# Shaping a Minibinder for a Peptidylprolyl Isomerase

Our target is a eukaryotic peptidylprolyl isomerase, an enzyme that interconverts the cis and trans forms of peptide bonds preceding proline. Its site is an aromatic pocket, with a charged rim on one side and a largely nonpolar loop on the other.

The target sequence: MGVTVKSQQPGDGSTYPKPGDKVTMHYTGTLENGKKFDSSVDRGQPFAVTIGVGQVIKGWDEGVPQMSLGEKAKLTISGDYAYGDRGYPGLIPPNATLIFDVHLLSVNVRSTRQALNIADSTGKEGCLDCSNG

Our starting binder, 63 residues long: ESEEELEDMARVFREYDEENGIPEGPLNPTLEDIRAYKANDPEFLKILKEAYLEAKAARRAKQ

Predicted complex (target, then binder):
């Protein structure tokens, strides 16, 4: 396991990001010694990204889908799920374990499924492709 | 720090990220991110500047 998700404040318990979903979150990342290396809170704007498709470190792609909308969690990410042997010069040592406090702010799913109530009522009866929601 | 220095920091970090396959987040400070740190957390900007200088030095050492 390269990422451990420890919930600090529960979310809605039902809305979980799926691969390909666009999410927004606030996060603060620190090393194990408490040194901050990144924070969207300090920048004053939430971070937006498509989750589950390799646009973020592996620990986020695996950890964030375990969080529900509104959840605050602490993600502990091993070095191989973060920046590996290389680290990031001046900021992340080689093989450093990273700790993120993450608050999942939105899951912007504009699919034909849950965001459109019409999809639930317009499907064919008993159809194998009724996921056309 | 001058706007030119901020632009150079953003360029150096982007080039480092591209050369090393660093994902879009976390870390991968854009020019907008660096400007936000300058406005909101100048102590952290000093840390980023040190990292920027270290990245430039490491690049010269490889050549």
């Amino acid at each position: 396991m390269g990422v451990t998700v420890k919930s600090q404040q529960p979310g809605d318990g039902s809305t979980y990001p799926k691969p390909g979903d666009k999410v927004t979150m606030h996060y603060t990342g620190t090393l194990e010694n408490g040194k901050k290396f990144d924070s969207s809170v300090d920048r004053g704007q939430p971070f937006a990204v498509t989750i589950g498709v390799g646009q973020v470190i592996k620990g986020w792609d695996e950890g964030v889908p375990q969080m529900s909308l509104g959840e605050k969690a602490k993600l502990t990410i091993s070095g191989d799920y973060a920046y590996g042997d290389r680290g990031y010069p001046g900021l992340i040592p080689p093989n450093a374990t990273l700790i993120f406090d993450v608050h999942l702010l939105s899951v912007n799913v504009r699919s034909t499924r849950q965001a459109l109530n019409i999809a639930d009522s317009t499907g064919k009866e008993g159809c194998l492709d009724c996921s056309n929601g | 720090e001058s706007e030119e220095e901020l632009e150079d920091m953003a360029r150096v970090f982007r080039e480092y990220d591209e050369e090393n396959g660093i994902p879009e987040g976390p870390l991968n400070p854009t020019l907008e991110d660096i400007r936000a740190y300058k406005a909101n957390d100048p102590e952290f900007l000093k840390i980023l500047k040190e990292a920027y200088l270290e990245a430039k030095a490491a690049r010269r050492a490889k050549q």

The binder has three helices, and the loop after the first sets P26 among target residues Y27, I57, W60 and F100. Beside it, binder L27 lies against target F37, Y83 and I92. Helix 2 faces the target's rim at D42 and R43, while helices 1 and 3 flank the target loop running from R86 to I92.

Every structure and effect here is computed, not measured. Each variant carries replacements in the binder and is compared with the working design, the best one so far.

## 1. Y37N and N40K

Do Y37N and N40K cost us anything in binding? Yes, the predicted loss is large, so we keep the starting design.

On helix 2, binder Y37 hydrogen-bonds to target D38, R43 and the S39 backbone, while binder N40 only grazes the rim. Asparagine is probably too short to stand in for tyrosine, but this variant cannot be placed reliably, so its contacts are unknown.

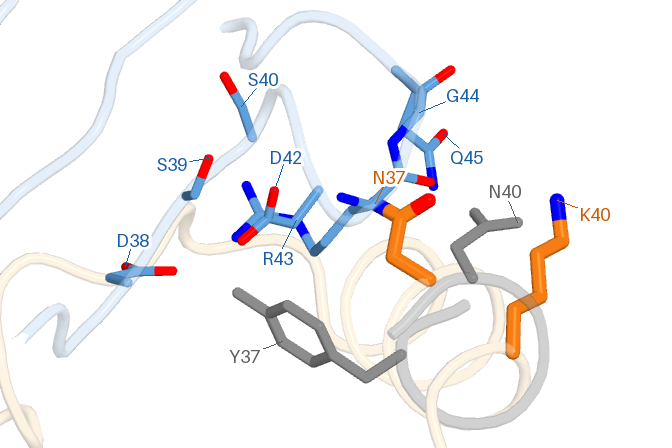
Y37N and N40K are laid onto the earlier pose near target D38, D42 and R43, with old side chains gray, new ones orange and target residues blue. Here and below, any dashes link polar atoms that lie close in one sampled model; the text goes by what most predictions agree on, which may be fewer bonds.

## 2. N40K and E54L

Is pairing N40K with E54L favourable or unfavourable? Neither; it looks neutral in the prediction, and the working design stands.

Binder K40 gains a hydrogen bond to the target's R43 backbone. On helix 3, L54 still rests on target P89 but lacks the glutamate's bond to the G90 backbone. Gain and loss may cancel.

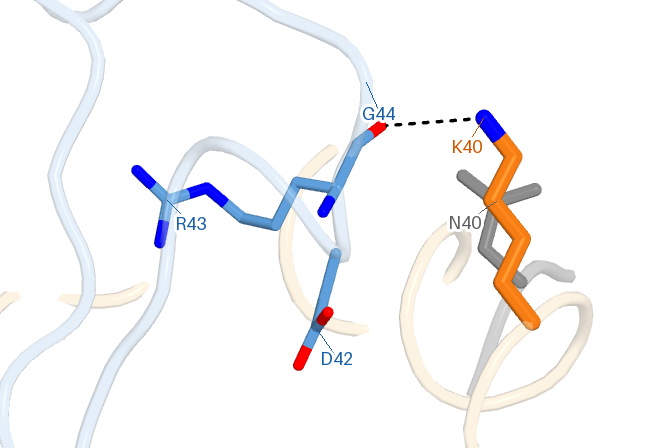
N40K is shown beside target D42, R43 and G44.

## 3. A51S and A55V

Should we expect A51S with A55V to keep, gain or lose binding? It is predicted to gain, and both replacements enter the working design.

Both sit on helix 3. Serine keeps alanine's contacts with target G90 and L91 and adds a hydrogen bond to the P89 backbone. Valine reaches that proline's nonpolar ring, where alanine has no steady contact. Either could supply the gain, which comes although binder L27 slips off target I92.

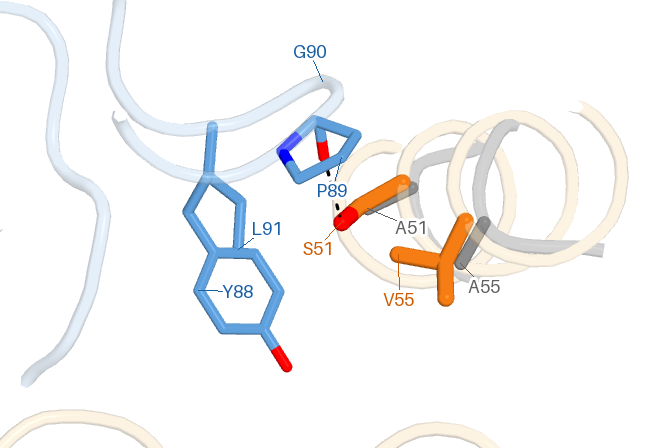
A51S and A55V appear along target Y88, P89, G90 and L91.

## 4. P23K and F44R

Are P23K and F44R likely to hurt the interaction? Yes, modelled binding weakens, and we take neither.

In the binder loop, K23 trades proline's contacts with target V56 and I57 for a backbone bond to Q55, and binder G25 loses its bond to target I57. On helix 3, R44 leaves target K36, stays against F37 and forms a salt bridge with D38. The new polar links apparently cannot repay the losses.

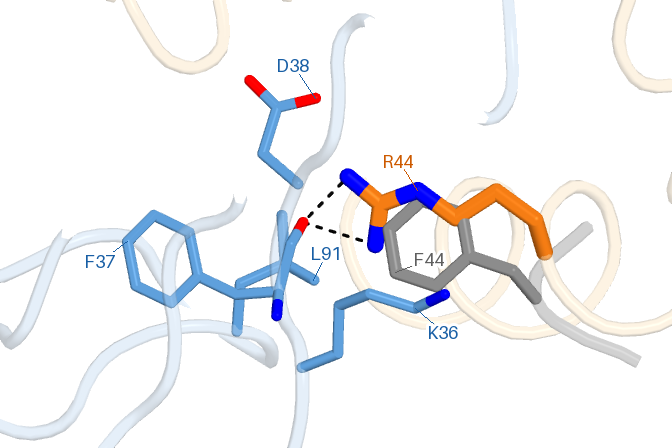
F44R is shown with target K36, F37, D38 and L91.

## 5. F13N and G25Q

Is there a price for F13N with G25Q? Yes, predicted binding falls, so both are set aside.

On helix 1, F13 leans on target Y88, which the smaller asparagine hardly reaches. Binder Q25 keeps glycine's backbone bond to target I57 and adds contact with F47, but neighbouring backbone bonds rearrange. Lost aromatic contact or a disturbed loop could be responsible.

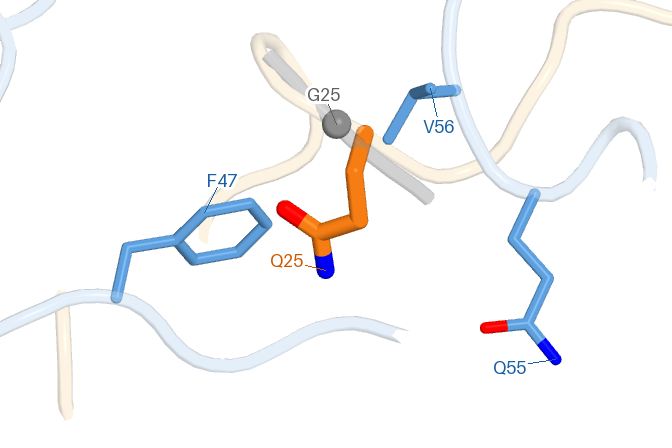
G25Q is shown near target F47, Q55 and V56.

## 6. D17N and D41S

Would you call D17N with D41S favourable or unfavourable? Favourable, by prediction, and both are carried forward.

Binder N17 touches and hydrogen-bonds to target Y88, as the aspartate does. Just after helix 2, binder D41 forms a salt bridge with target K36 but sits near the negative D42. Serine gives up the bridge and hydrogen-bonds to that aspartate. Relief of repulsion is a plausible explanation, though D17N may contribute.

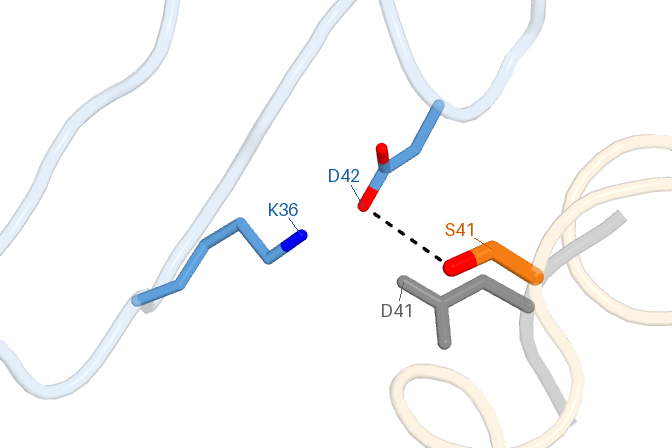
D41S appears with target K36 and D42.

## 7. N17F and E24S

Will the variant with N17F and E24S keep, gain or lose binding? It is expected to lose a great deal, and we keep neither replacement.

Phenylalanine cannot make the asparagine's hydrogen bond to target Y88 and finds no steady partner; binder Y16 and I22 also leave that ring. Binder S24 loses the backbone bond to target Q55. The loosening around target Y88 may matter most, but the two effects are not separated.

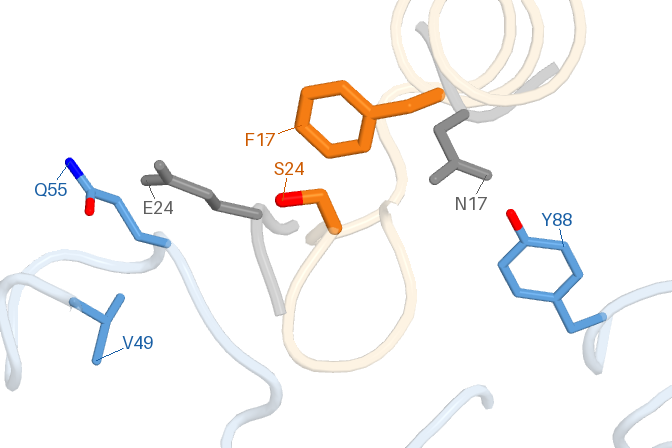
N17F and E24S are shown with target V49, Q55 and Y88.

## 8. N40K and A58E

Might N40K with A58E hurt the interaction? No, predicted binding stays about the same, and the working design is unchanged.

Binder K40 now lies along target R43 and G44 in place of asparagine's hydrogen bond to the R43 backbone, apparently an even exchange. Binder position 58, late in helix 3, only brushes target P89 with either side chain.

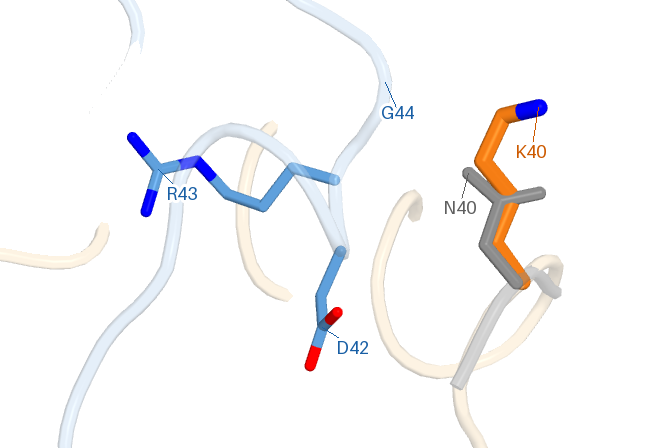
N40K appears against target D42, R43 and G44.

## 9. L27I and A36E

Do L27I and A36E cost us binding? Yes, the computed interaction is weaker, and both are dropped.

Binder I27 keeps leucine's nonpolar partners but loses target D38, and its backbone bonds to target Y83 in place of binder P26. Branching nearer the backbone may shift the loop. On helix 2, E36 meets target Q45 instead of R43, another possible cause.

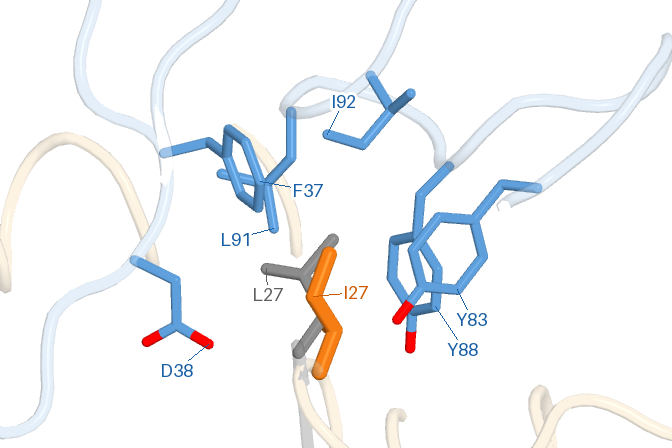
L27I sits among target F37, D38, Y83, Y88, L91 and I92.

## 10. N40R and E54L

Is N40R with E54L favourable or unfavourable? It is predicted to be favourable, and both join the working design.

Binder R40 stretches along target R43 and G44, bonding to the backbone of D42 where asparagine bonds to that of R43. Binder L54 keeps target P89 and gives up G90. The similar lysine pair in variant 2 looks neutral, which hints that arginine's broad hydrogen-bonding head suits this rim, but the working design has changed in between.

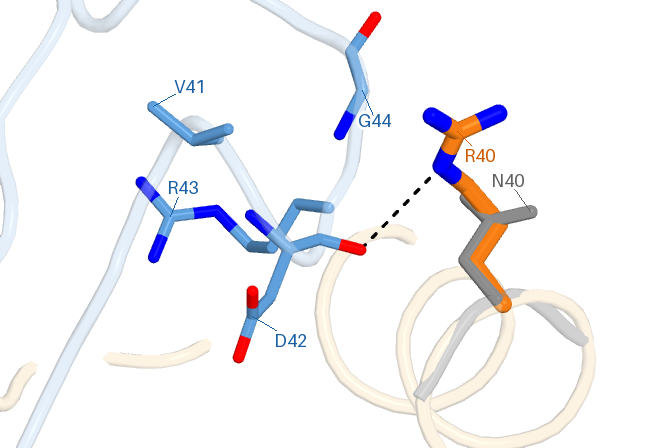
N40R is shown beside target V41, D42, R43 and G44.

## 11. G25L and L27F

What do you expect of G25L with L27F: binding kept, gained or lost? Lost, by a wide predicted margin, so neither stays.

Binder L25 reaches target F47, V49 and V56, but its backbone bond moves from I57 to Q55. Binder F27 retains only target Y88 and L91, and binder P26 loses its bond to target Y83. The added bulk seems to unseat the loop.

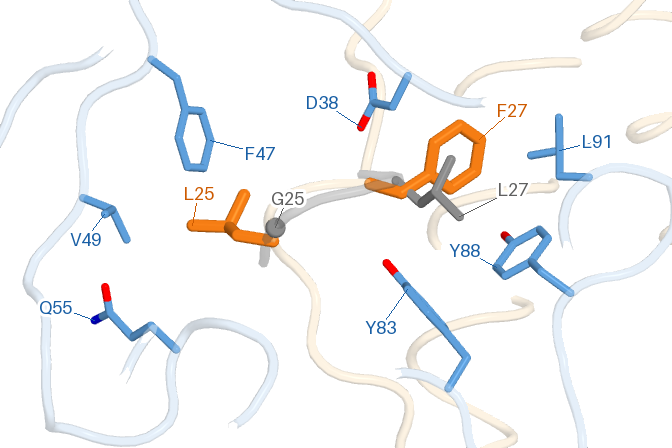
G25L and L27F appear with target F47, V49, Q55, Y83, Y88 and L91.

## 12. R40N and S41D

Is restoring two starting residues, through R40N and S41D, likely to hurt? Yes, modelled binding drops, and we retain R40 and S41.

Binder N40 still bonds to the target's D42 backbone but no longer covers R43 and G44. Binder D41 recovers its salt bridge with target K36, along with the like charge of D42 nearby. The bridge appears insufficient compensation.

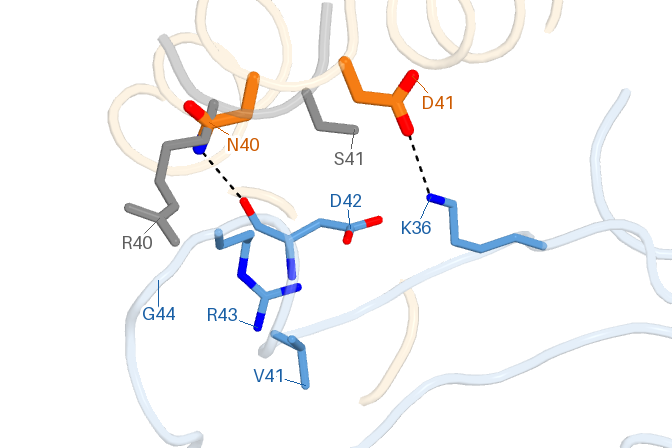
R40N and S41D are shown near target K36, D42, R43 and G44.

## 13. L27Y and S41R

Do we give anything up with L27Y and S41R? Yes, predicted binding falls sharply, and the working design stands.

Binder R41 exchanges serine's hydrogen bond for a salt bridge with target D42. Binder Y27, however, loses leucine's contacts with target F37, Y83 and I92, though its backbone bonds to Y83. Together with variant 11, this suggests that an aromatic ring fits poorly here.

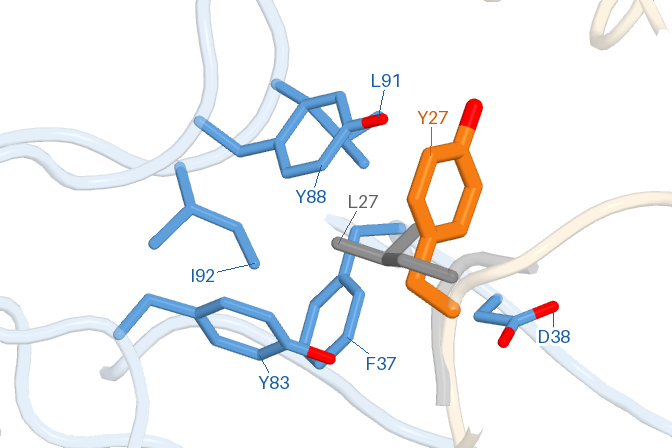
L27Y is shown among target F37, D38, Y83, Y88, L91 and I92.

## 14. N20E and A36E

Are N20E and A36E favourable or unfavourable together? Unfavourable in the prediction, so we adopt neither.

At the end of helix 1, N20 rests against and hydrogen-bonds to target R86; glutamate bonds only through its backbone. Binder E36 touches target R43 as alanine does, while binder R40 loses its bond to target D42. Neither glutamate forms a salt bridge, so a nearby arginine is no guarantee of one.

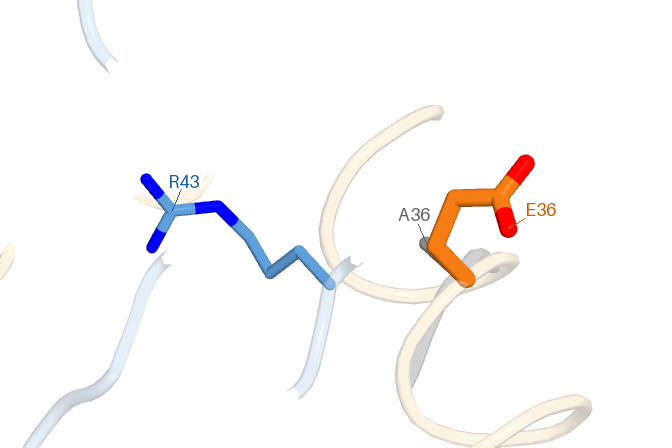
A36E appears beside target R43.

## 15. E24R and K46E

Should the charge reversals E24R and K46E keep, gain or lose binding? They are expected to keep it, and we stay with the working design.

Binder position 24 holds target Q55 backbone to backbone, which arginine also manages. Position 46, on helix 3, has no lasting target contact either way. That probably explains why charge matters so little here.

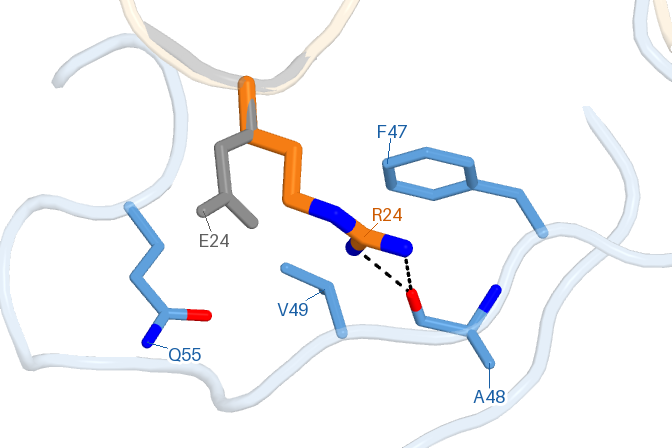
E24R is shown near target F47, A48, V49 and Q55.

## 16. S41D and R60K

Could S41D with R60K harm the interaction? Yes, computed binding weakens, and both are left behind.

Binder position 60 makes no steady contact as arginine or lysine. Binder D41 again pairs with target K36 but replaces serine's hydrogen bond to D42 with a like-charge approach. As in variant 12, the evidence points toward repulsion.

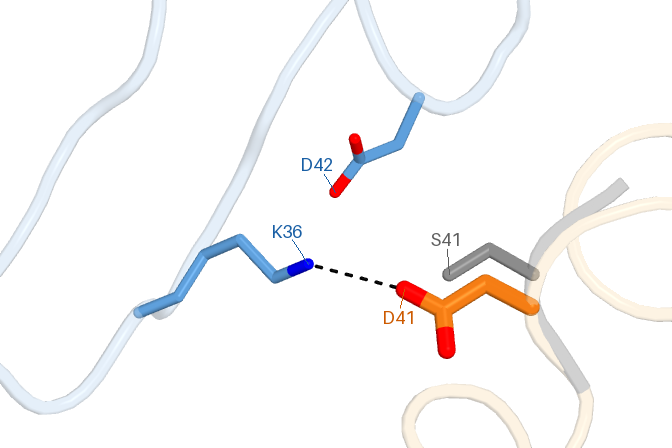
S41D is shown beside target K36 and D42.

## 17. N17H and I47E

Do N17H and I47E cost us anything? Yes, a large loss of binding is predicted, and we take neither.

Binder H17 preserves the contact and hydrogen bond with target Y88, although binder I22 shifts from that ring to target R86. On helix 3, I47 skims target L91, whereas glutamate forms a salt bridge with target K35. These contacts do not explain so large a loss.

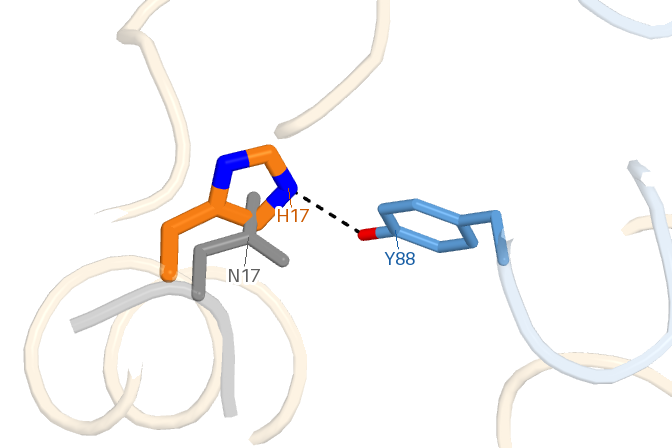
N17H appears with target Y88.

## 18. Y16F and Y37H

Is Y16F with Y37H favourable or unfavourable? Strongly unfavourable for predicted binding, so the working design stays.

Binder F16 keeps tyrosine's contacts with target Y88 and P89. Binder H37 still touches target R43 but loses the hydrogen bonds to D38, S39 and R43. That makes Y37H the likelier cause, consistent with variant 1, though neither variant isolates this position.

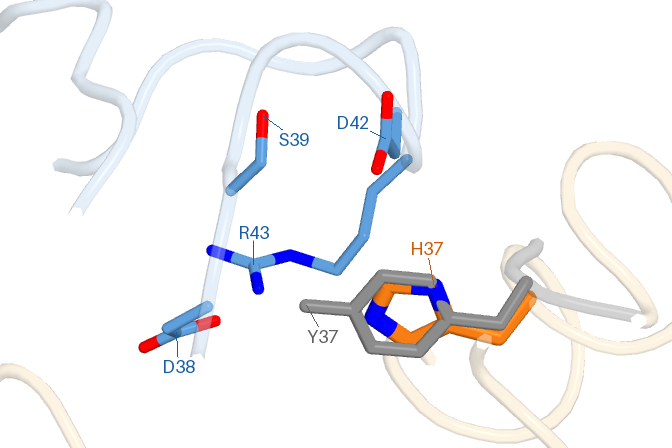
Y37H is shown with target D38, S39, D42 and R43.

## What does this target want from a binder?

The best design combines D17N, N40R, D41S, A51S, E54L and A55V, and its predicted binding is far better than the starting design's.

Its sequence: ESEEELEDMARVFREYNEENGIPEGPLNPTLEDIRAYKARSPEFLKILKESYLLVKAARRAKQ

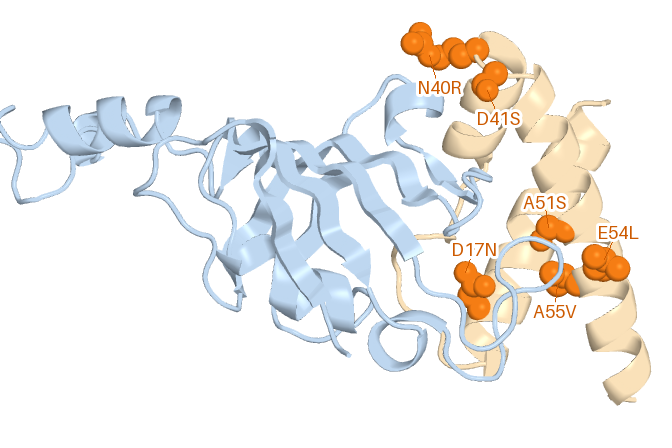
The final complex shows the target in pale blue and the binder in pale orange, with side chains that differ from the start as orange spheres.

In the pocket, the predictions favour a compact binder loop: proline at 23 and 26, glycine at 25 and leucine at 27, with backbone bonds to target D38, Q55, I57 and Y83. Along the charged rim, they favour binder D33 paired with target R43, a small alanine at binder position 36, and hydrogen bonding from binder Y37, R40 and S41, with binder F44 against target F37.

Around target Y88, they favour aromatic residues at binder positions 13 and 16 and a small hydrogen-bonding residue at 17. Target P89 suits serine at binder position 51 and nonpolar side chains at 54 and 55.

Because the replacements come in pairs, the cautions remain inferences. The predictions discourage bulk at binder position 25, aromatic rings or early branching at 27, shorter side chains at 37, and acids at 36 or 41. They also suggest that a new salt bridge is seldom worth disturbing a well-seated loop.